The target was an ATP-binding protein from Siccibacter. Its binding site was a largely helical surface, with hydrophobic patches bordered by polar and charged side chains.

Target sequence: MSDTLHPHRMTLPSDLNSLSPLGMALRDYVAPLGVAESWIYPLDLALCEAAANVILHGYPTRRDASFEVVFSQQHNAVSVTLVDNGIPIPADKIPPAEPEETLPLDAVMIDGRGLYLIYRCVDEVRYWQSEQGNHLMLTRRLPP

Starting minibinder, 74 residues: DEDEEKVEEVLKKLREYGKDYLSPEFIEVFEKLARENPKMKSQVKGLGELGITPPSVFLSAIRIIFLRFLSDNQ

The predicted pose of the binder on its target:
Amino acid sequence: MSDTLHPHRMTLPSDLNSLSPLGMALRDYVAPLGVAESWIYPLDLALCEAAANVILHGYPTRRDASFEVVFSQQHNAVSVTLVDNGIPIPADKIPPAEPEETLPLDAVMIDGRGLYLIYRCVDEVRYWQSEQGNHLMLTRRLPP
Amino acid sequence: DEDEEKVEEVLKKLREYGKDYLSPEFIEVFEKLARENPKMKSQVKGLGELGITPPSVFLSAIRIIFLRFLSDNQ
């Protein structure tokens, strides 16, 4: 019934320099929807954290690796899916346990891989593996 | 103004939560950037609006904001 945006797919190097282009791509994708920055920012922050996890933890060699980003829109939500062929997130970390308040920052990144931040910023998180790789989908509902 | 108040609230949390985990030099650099760089200020304001309370999650967000800043300036 309503018009929805066509999916957009892109590939980025597994390199922290990809974090800026990723944020720009998100904003370009959602621009036709006319959403405010206050709506975009939580999804952008979650996406950046998810991408950093793929970059830092999914590819220990980090040479020539890349990951795919798929932007899509459902009727009342925007989703961003990261697809990688790196080391998957352990199943017992999804959904994440409550954060331990005294852990060193390094330990939080290794144990949780930042998933608590992601869950605080979006409405739904899905994670699965397929022949195409690991898929992490972040979904934020559109404002009314 | 309101943006500066929100940024200062976040920077107070950064000092409180980060003193045992982050170097003083990093905290000082982050504070300077948050006050002086428009993109960093906007990111820090947005973090403040999210109202993140667990210290480890908050510090993870600080790290991501800084990594985004480095990416923007490459």

Binder helix 4 supplied most of the starting interface. Its Val57, Ala61, Ile64 and Leu67 lay across a surface that included target Leu117, Leu45 and Leu16. Binder Arg63 and Arg68 formed salt bridges with target Glu49 and Asp44, while binder Ser71 and Asp72 hydrogen-bonded around target Ser20. Binder helix 3 rested against target Tyr41 and Pro42.

All structures and binding effects described here were computed, not measured. Each candidate was made by mutating the current lead, initially the starting design.

## Candidate 1

Introducing L47I and L67F decreased the binder's predicted affinity. Binder residue 47, in helix 3, still only grazed target Tyr41, and Phe67 met target Leu16 as the leucine had. Elsewhere, binder Tyr21 lost contact with target Leu103. The aromatic ring may have fitted less well, but neither mutation was tested alone, and the pair was dropped.

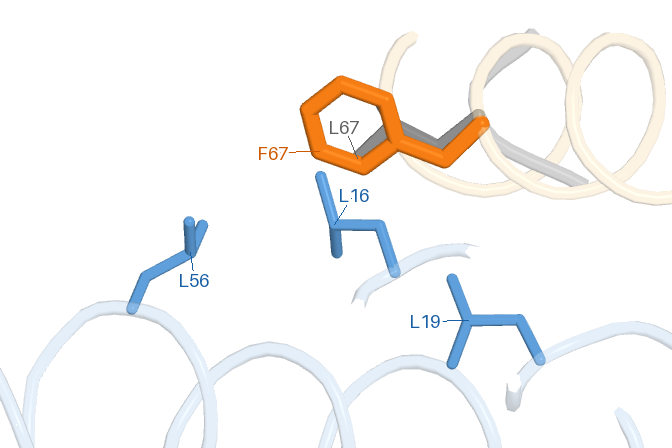
L67F beside target Leu16, Leu19 and Leu56, with the old side chain gray, the new one orange and target residues blue. Dashes in these pictures mark polar contacts in a single prediction; the discussion ignores those that don't recur across predictions.

## Candidate 2

With the current lead as the baseline, L67I lowered predicted affinity. Binder Ile67 still touched target Leu16, and binder Tyr21 again lost target Leu103. Isoleucine matches leucine in size but branches nearer the backbone, so shape or helix preference may have mattered here. Leucine was retained.

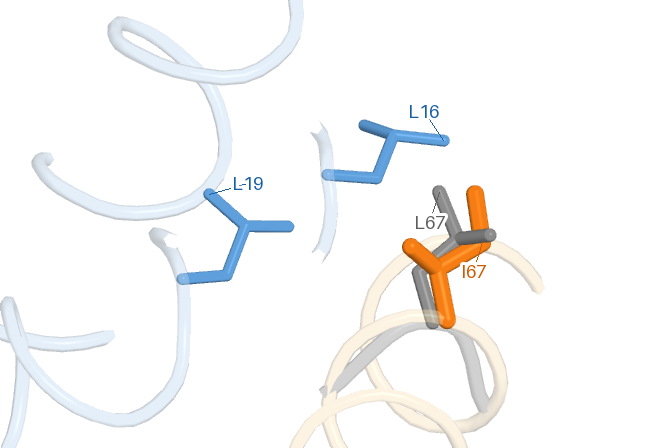
L67I beside target Leu16 and Leu19.

## Candidate 3

The R63S, I64A, R68N and Q74M variant's modelled affinity was far lower than the current lead's. It could not be placed reliably on the target and was discarded. The mutations removed both arginines that had paired with target Glu49 and Asp44, shortened the side chain covering target Leu45 and Cys48, and replaced the glutamine beside target Asn17. Any of these could have contributed.

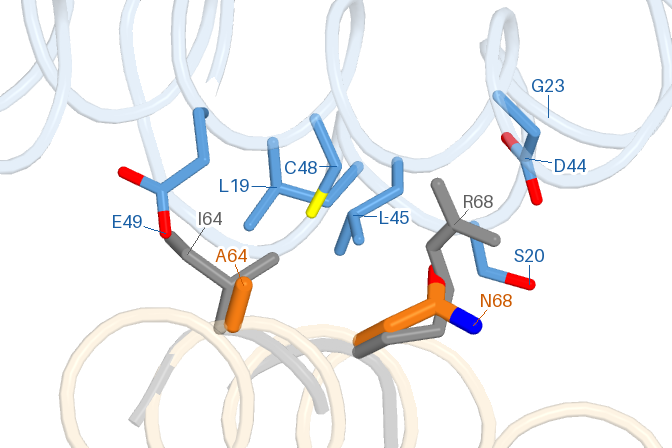
R68N and I64A near target Leu19, Asp44, Leu45, Cys48 and Glu49.

## Candidate 4

Together, Y21W, V57W, L59K and L67W greatly weakened predicted binding. No dependable binding mode emerged, and the lead stood. Binder Val57 had nestled among target Pro99, Tyr116 and Leu117, where tryptophan may have been too large. The binder's contacts around target Thr102, Leu105 and Leu16 were also subject to mutation, leaving the cause unresolved.

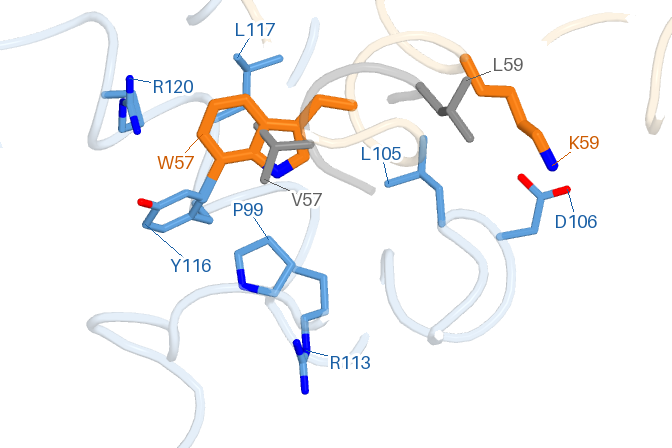
V57W and L59K near target Pro99, Leu105, Tyr116 and Leu117.

## Candidate 5

With Y21R, P54S, S56E and V57L in place, the binder was predicted to fall far short of the current lead. Its placement was uncertain, and it was set aside. Binder Ser56 had skirted target Glu100, so a glutamate there might have been repelled. Leucine might also have crowded the space binder Val57 had occupied beside target Leu117.

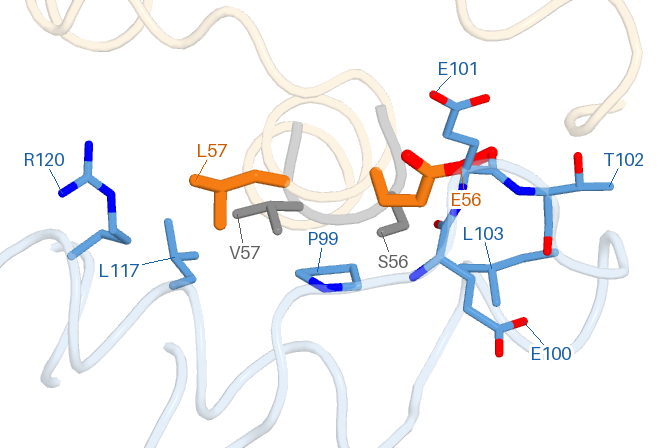
V57L and S56E near target Pro99, Glu100, Glu101 and Leu117.

## Candidate 6

Introducing P55K, L59F, A61V and R63M decreased computed affinity. Binder Phe59 engaged target Leu105, and binder Val61 reached target Leu45, although binder Ile64 lost that same partner. Binder Lys55 gave up proline's contact with target Glu101, and binder Met63 could not keep the salt bridge to target Glu49. The added hydrophobic contacts apparently did not offset the other changes, and none of the mutations was kept.

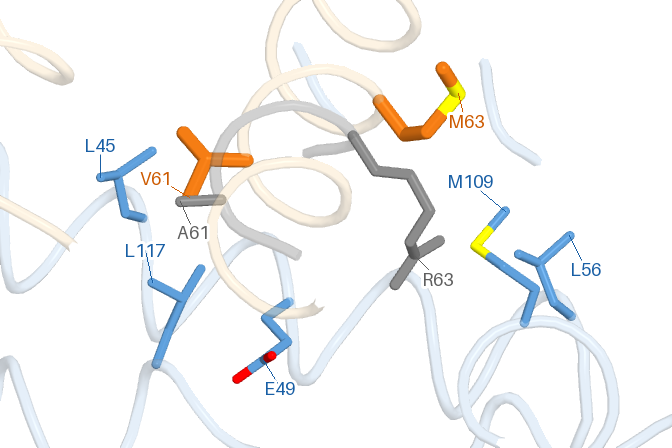
A61V and R63M near target Leu45, Glu49, Met109 and Leu117.

## Candidate 7

Relative to the current lead, A61I sharply lowered expected affinity. Binder Ala61 had sat directly against target Leu117, and with isoleucine the complex could no longer be modelled with confidence. This single mutation suggested little spare room between helix 4 and the target at that point. Alanine stayed.

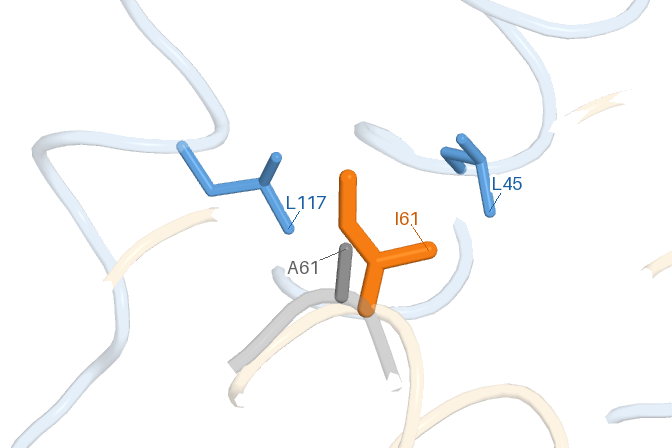
A61I beside target Leu45 and Leu117.

## Candidate 8

The L50A and R63I variant's predicted affinity was much lower than the current lead's. It lacked a reliable bound arrangement and was rejected. Binder Leu50 had covered target Tyr41 and Pro42, a patch that alanine probably could not span. The salt bridge from binder Arg63 to target Glu49 was removed at the same time, so the effects could not be separated.

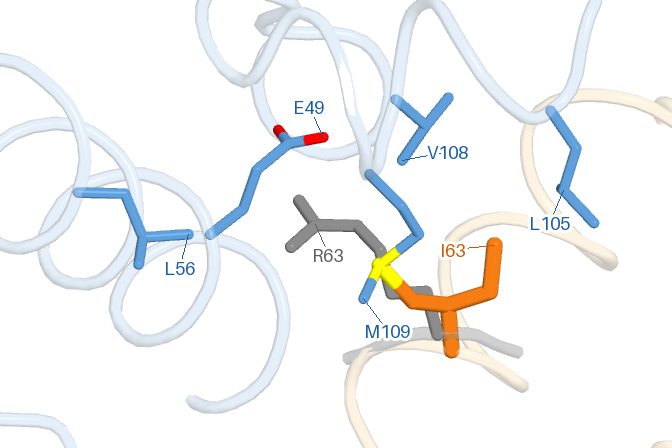
R63I near target Glu49, Leu56, Val108 and Met109.

## Candidate 9

S71D severely weakened modelled binding. Binder Ser71 had tucked against target Asn17, Leu19 and Ser20, hydrogen-bonding to the backbone there, whereas the variant had no trustworthy placement. Aspartate is larger, charged and unable to donate a side-chain hydrogen bond, which probably made it a poor match for this tight niche. Serine was kept.

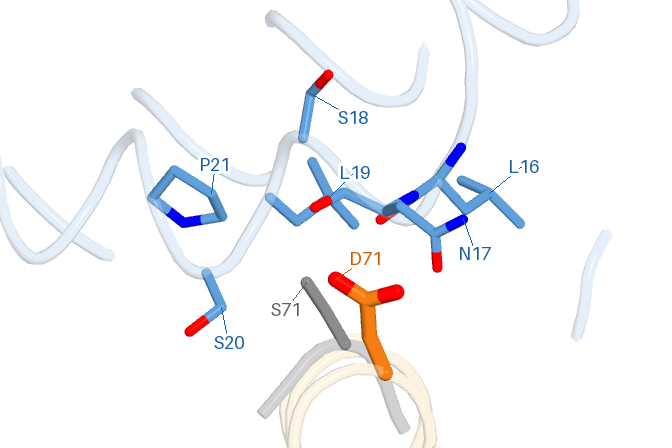
S71D beside target Asn17, Leu19 and Ser20.

## Candidate 10

With Q43R in place, the binder was predicted to outbind the current lead. Arg43, in binder helix 3, kept glutamine's backbone hydrogen bond and close contact with target Tyr41, so the contacts did not explain the gain. Arginine's attraction to aromatic rings or to nearby target Asp44 was a possible reason, though no new salt bridge appeared. This candidate became the current lead.

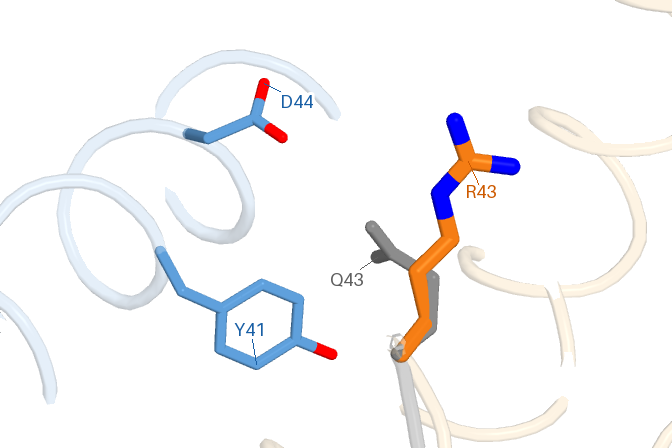
Q43R beside target Tyr41 and Asp44.

## Candidate 11

Introducing G46A, L67H, S71K and D72G greatly decreased predicted affinity. The binding mode was unresolved, and the mutations were dropped. Binder Ser71 and Asp72 had both hydrogen-bonded to target Ser20, and a long lysine followed by glycine probably could not reproduce that fit. Histidine also put a more polar group where binder Leu67 had met target Leu16.

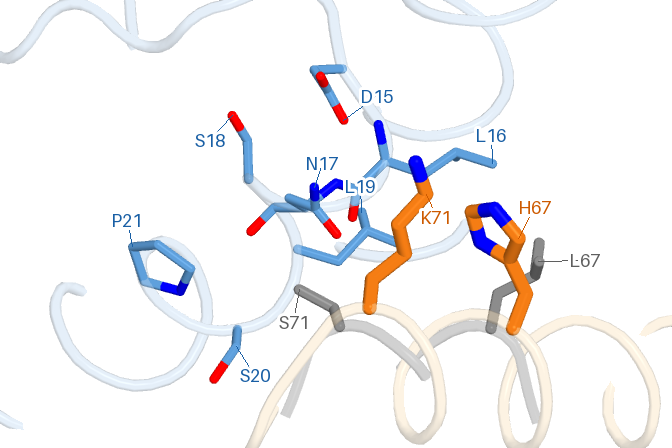
S71K and L67H near target Leu16, Asn17 and Ser20, with the variant overlaid on the earlier design's pose.

## Candidate 12

Against the current lead, G51Q, R68L, S71V and D72Q lowered computed affinity steeply. No credible complex was obtained, and the lead was unchanged. Leucine could not replace binder Arg68's salt bridge to target Asp44, and valine lacked the hydroxyl of binder Ser71. Putting hydrophobic groups at these polar contacts was a plausible cause.

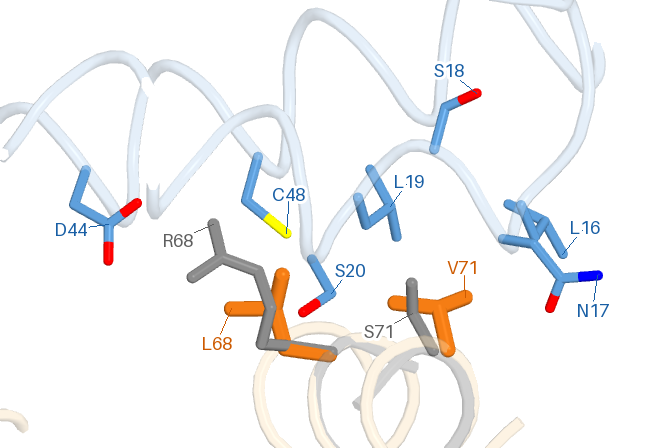
S71V and R68L near target Asn17, Leu19, Ser20 and Asp44, with the variant overlaid on the earlier design's pose.

## Candidate 13

The R68D variant's expected affinity was far below the current lead's. Binder Asp68 still touched target Cys48 but lost the salt bridge to target Asp44 and the hydrogen bond to target Leu19's backbone. Binder Ile64 also lost target Leu45. Arginine had sat close to the like charge of target Arg27, yet its reach and pairing apparently outweighed that cost, and it was retained.

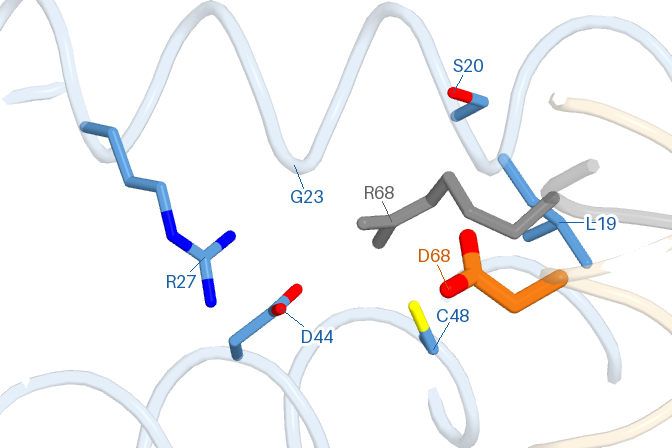
R68D near target Leu19, Arg27, Asp44 and Cys48.

## Candidate 14

Y21R with V57T improved predicted binding. In the current lead, binder loop residue Tyr21 had no consistent partner, whereas Arg21 reached target Leu105. Binder Thr57 preserved valine's contacts with target Tyr116 and Leu117, offering a similar shape with a hydroxyl. Either mutation could have supplied the gain, and both joined Q43R in the new lead.

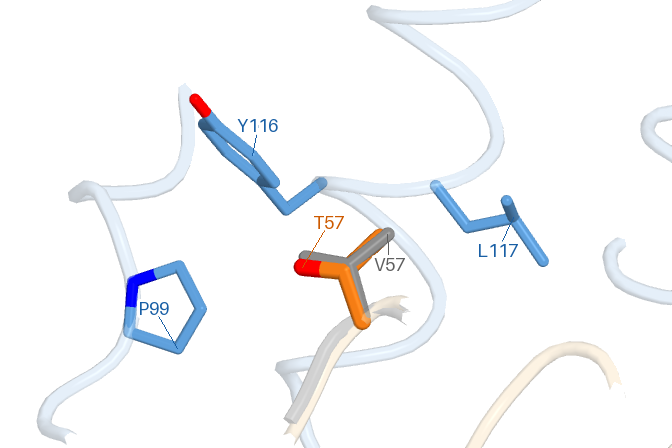
V57T near target Pro99, Tyr116 and Leu117, with the old binder overlaid on the new pose.

## Candidate 15

Carrying R63F and S71M, the binder was predicted to underperform the current lead by a wide margin. Binder Phe63 touched target Met109 instead of pairing with target Glu49. Binder Met71 lay against target Leu16 and Leu19 but lost serine's backbone hydrogen bonds, a likely cost given the S71D result. New contacts elsewhere, including a salt bridge from binder Arg21 to target Glu101, did not rescue the candidate.

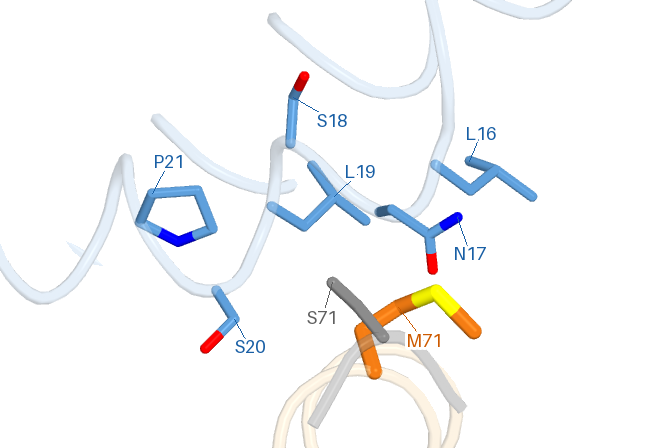
S71M beside target Leu16, Asn17, Leu19 and Ser20.

## Candidate 16

Introducing P54D strongly decreased modelled affinity. Binder Pro54, in the loop before helix 4, had only brushed target Glu101, Tyr116 and Arg120, while aspartate settled against target Pro99. These contacts did not account for so large a drop, although a looser loop or nearby acidic target residues might have mattered in this background. The lead was unchanged.

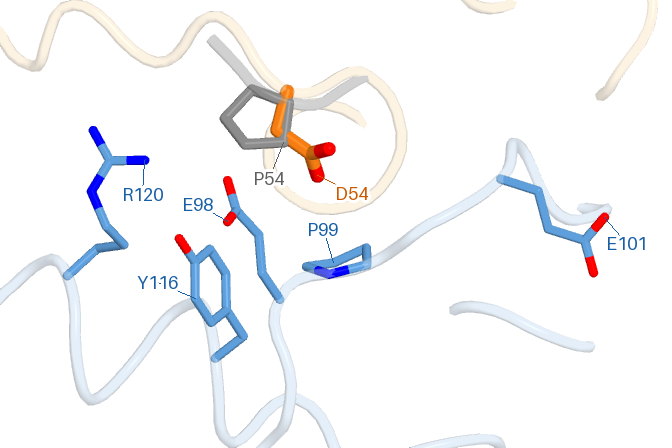
P54D near target Glu98, Pro99, Glu101 and Arg120.

## Candidate 17

Taking the current lead as the baseline, D20E, A61I, R68A and Q74L greatly lowered predicted affinity. The variant could not be positioned with any certainty and was discarded. A61I had already been costly alone. In addition, the binder gave up Arg68, which had paired with target Asp44, and Gln74, which had hydrogen-bonded to target Asn17.

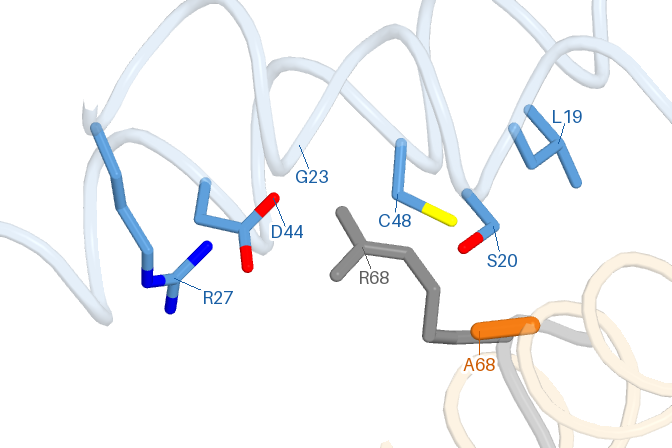
R68A near target Leu19, Arg27, Asp44 and Cys48.

## Candidate 18

The L22I, L50K, S60V and I64V variant's computed affinity was far lower than the current lead's. Its bound geometry was unreliable, and it was not kept. Lysine brought charge to where binder Leu50 had covered target Tyr41 and Pro42, while I64V shortened the side chain over target Leu45 and Cys48. Both could have eroded hydrophobic packing, and S60V might have crowded target Gly114.

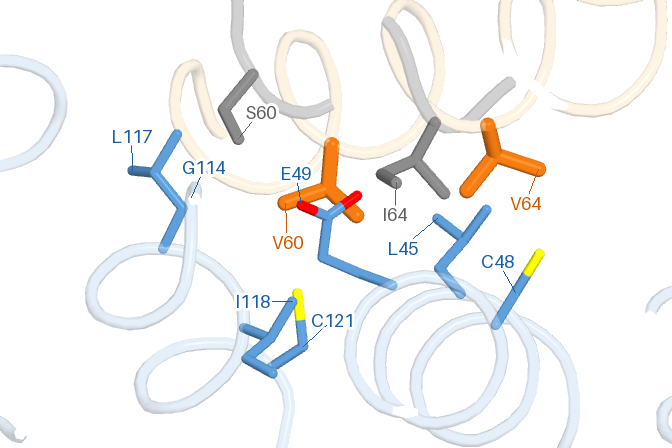
I64V and S60V near target Leu45, Cys48, Gly114 and Leu117.

## Candidate 19

With P54D, R63P, F69Y and L70K in place, the binder was predicted to outbind the current lead. None of the new residues held a consistent target contact, and the salt bridge to target Glu49 disappeared. Instead, target Arg120 gained a backbone hydrogen bond from binder Leu50 and a contact with binder Ile52. Binder Leu50 lost target Tyr41, binder Ile64 lost target Leu45, and binder Arg68 lost its hydrogen bond to target Leu19.

Proline can bend a helix, so the binder may have reseated itself, but no single mutation could be credited. P54D had been strongly unfavorable alone, suggesting that its effect depended on the others. All four were carried forward.

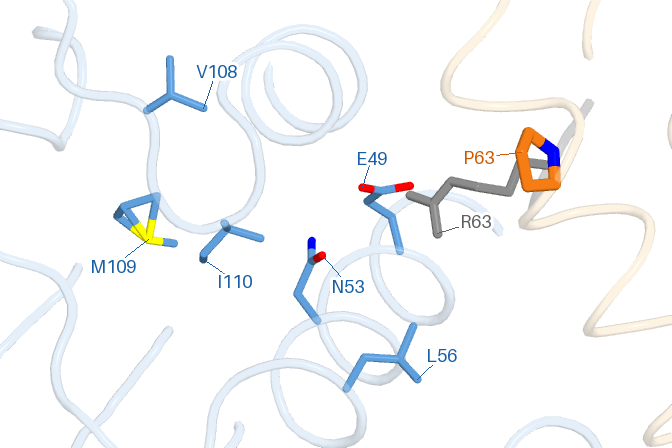
R63P near target Glu49, Asn53, Leu56 and Met109.

## The resulting design

Candidate 19 was the best design overall, combining Y21R, Q43R, P54D, V57T, R63P, F69Y and L70K. It was predicted to bind far better than the starting design, with a confidently modelled interface.

Final sequence: DEDEEKVEEVLKKLREYGKDRLSPEFIEVFEKLARENPKMKSRVKGLGELGITDPSTFLSAIPIIFLRYKSDNQ

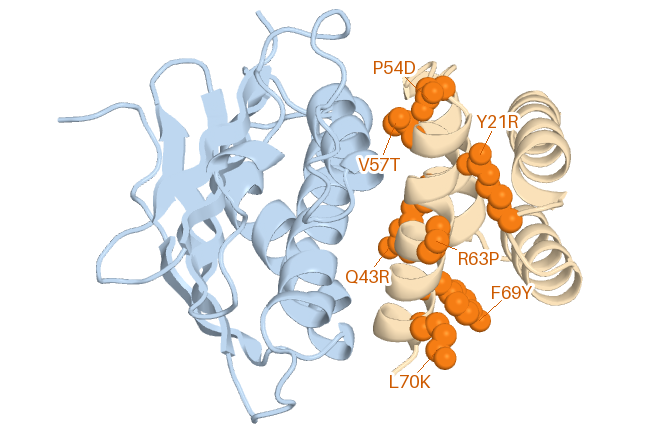
The final complex, with the target pale blue, the binder pale orange and side chains that differ from the start shown as orange spheres.

The predictions favored an interface carried by binder helix 4, and single mutations gave the clearest preferences. The binder did best with a small Ala61 against target Leu117, leucine at position 67 against target Leu16, a long, positive Arg68 reaching target Asp44, and a compact Ser71 hydrogen-bonding to the target backbone around Asn17 and Ser20. On binder helix 3, Arg43 was preferred to glutamine beside target Tyr41.

Combined mutations gave weaker support for hydrophobic binder Leu50 and Ile64 over target Pro42 and Cys48, a compact binder Thr57 beside target Tyr116 and Leu117, and binder Asp72 bonded to target Ser20. The salt bridge from binder position 63 was dispensable in the final combination, where the binder engaged target Arg120.

The predictions disfavored bulk at binder position 61, charge reversal at 68, and larger or charged replacements at 71. Extra hydrophobic contact did not pay off in candidates that also surrendered the polar interactions at binder positions 68 and 71.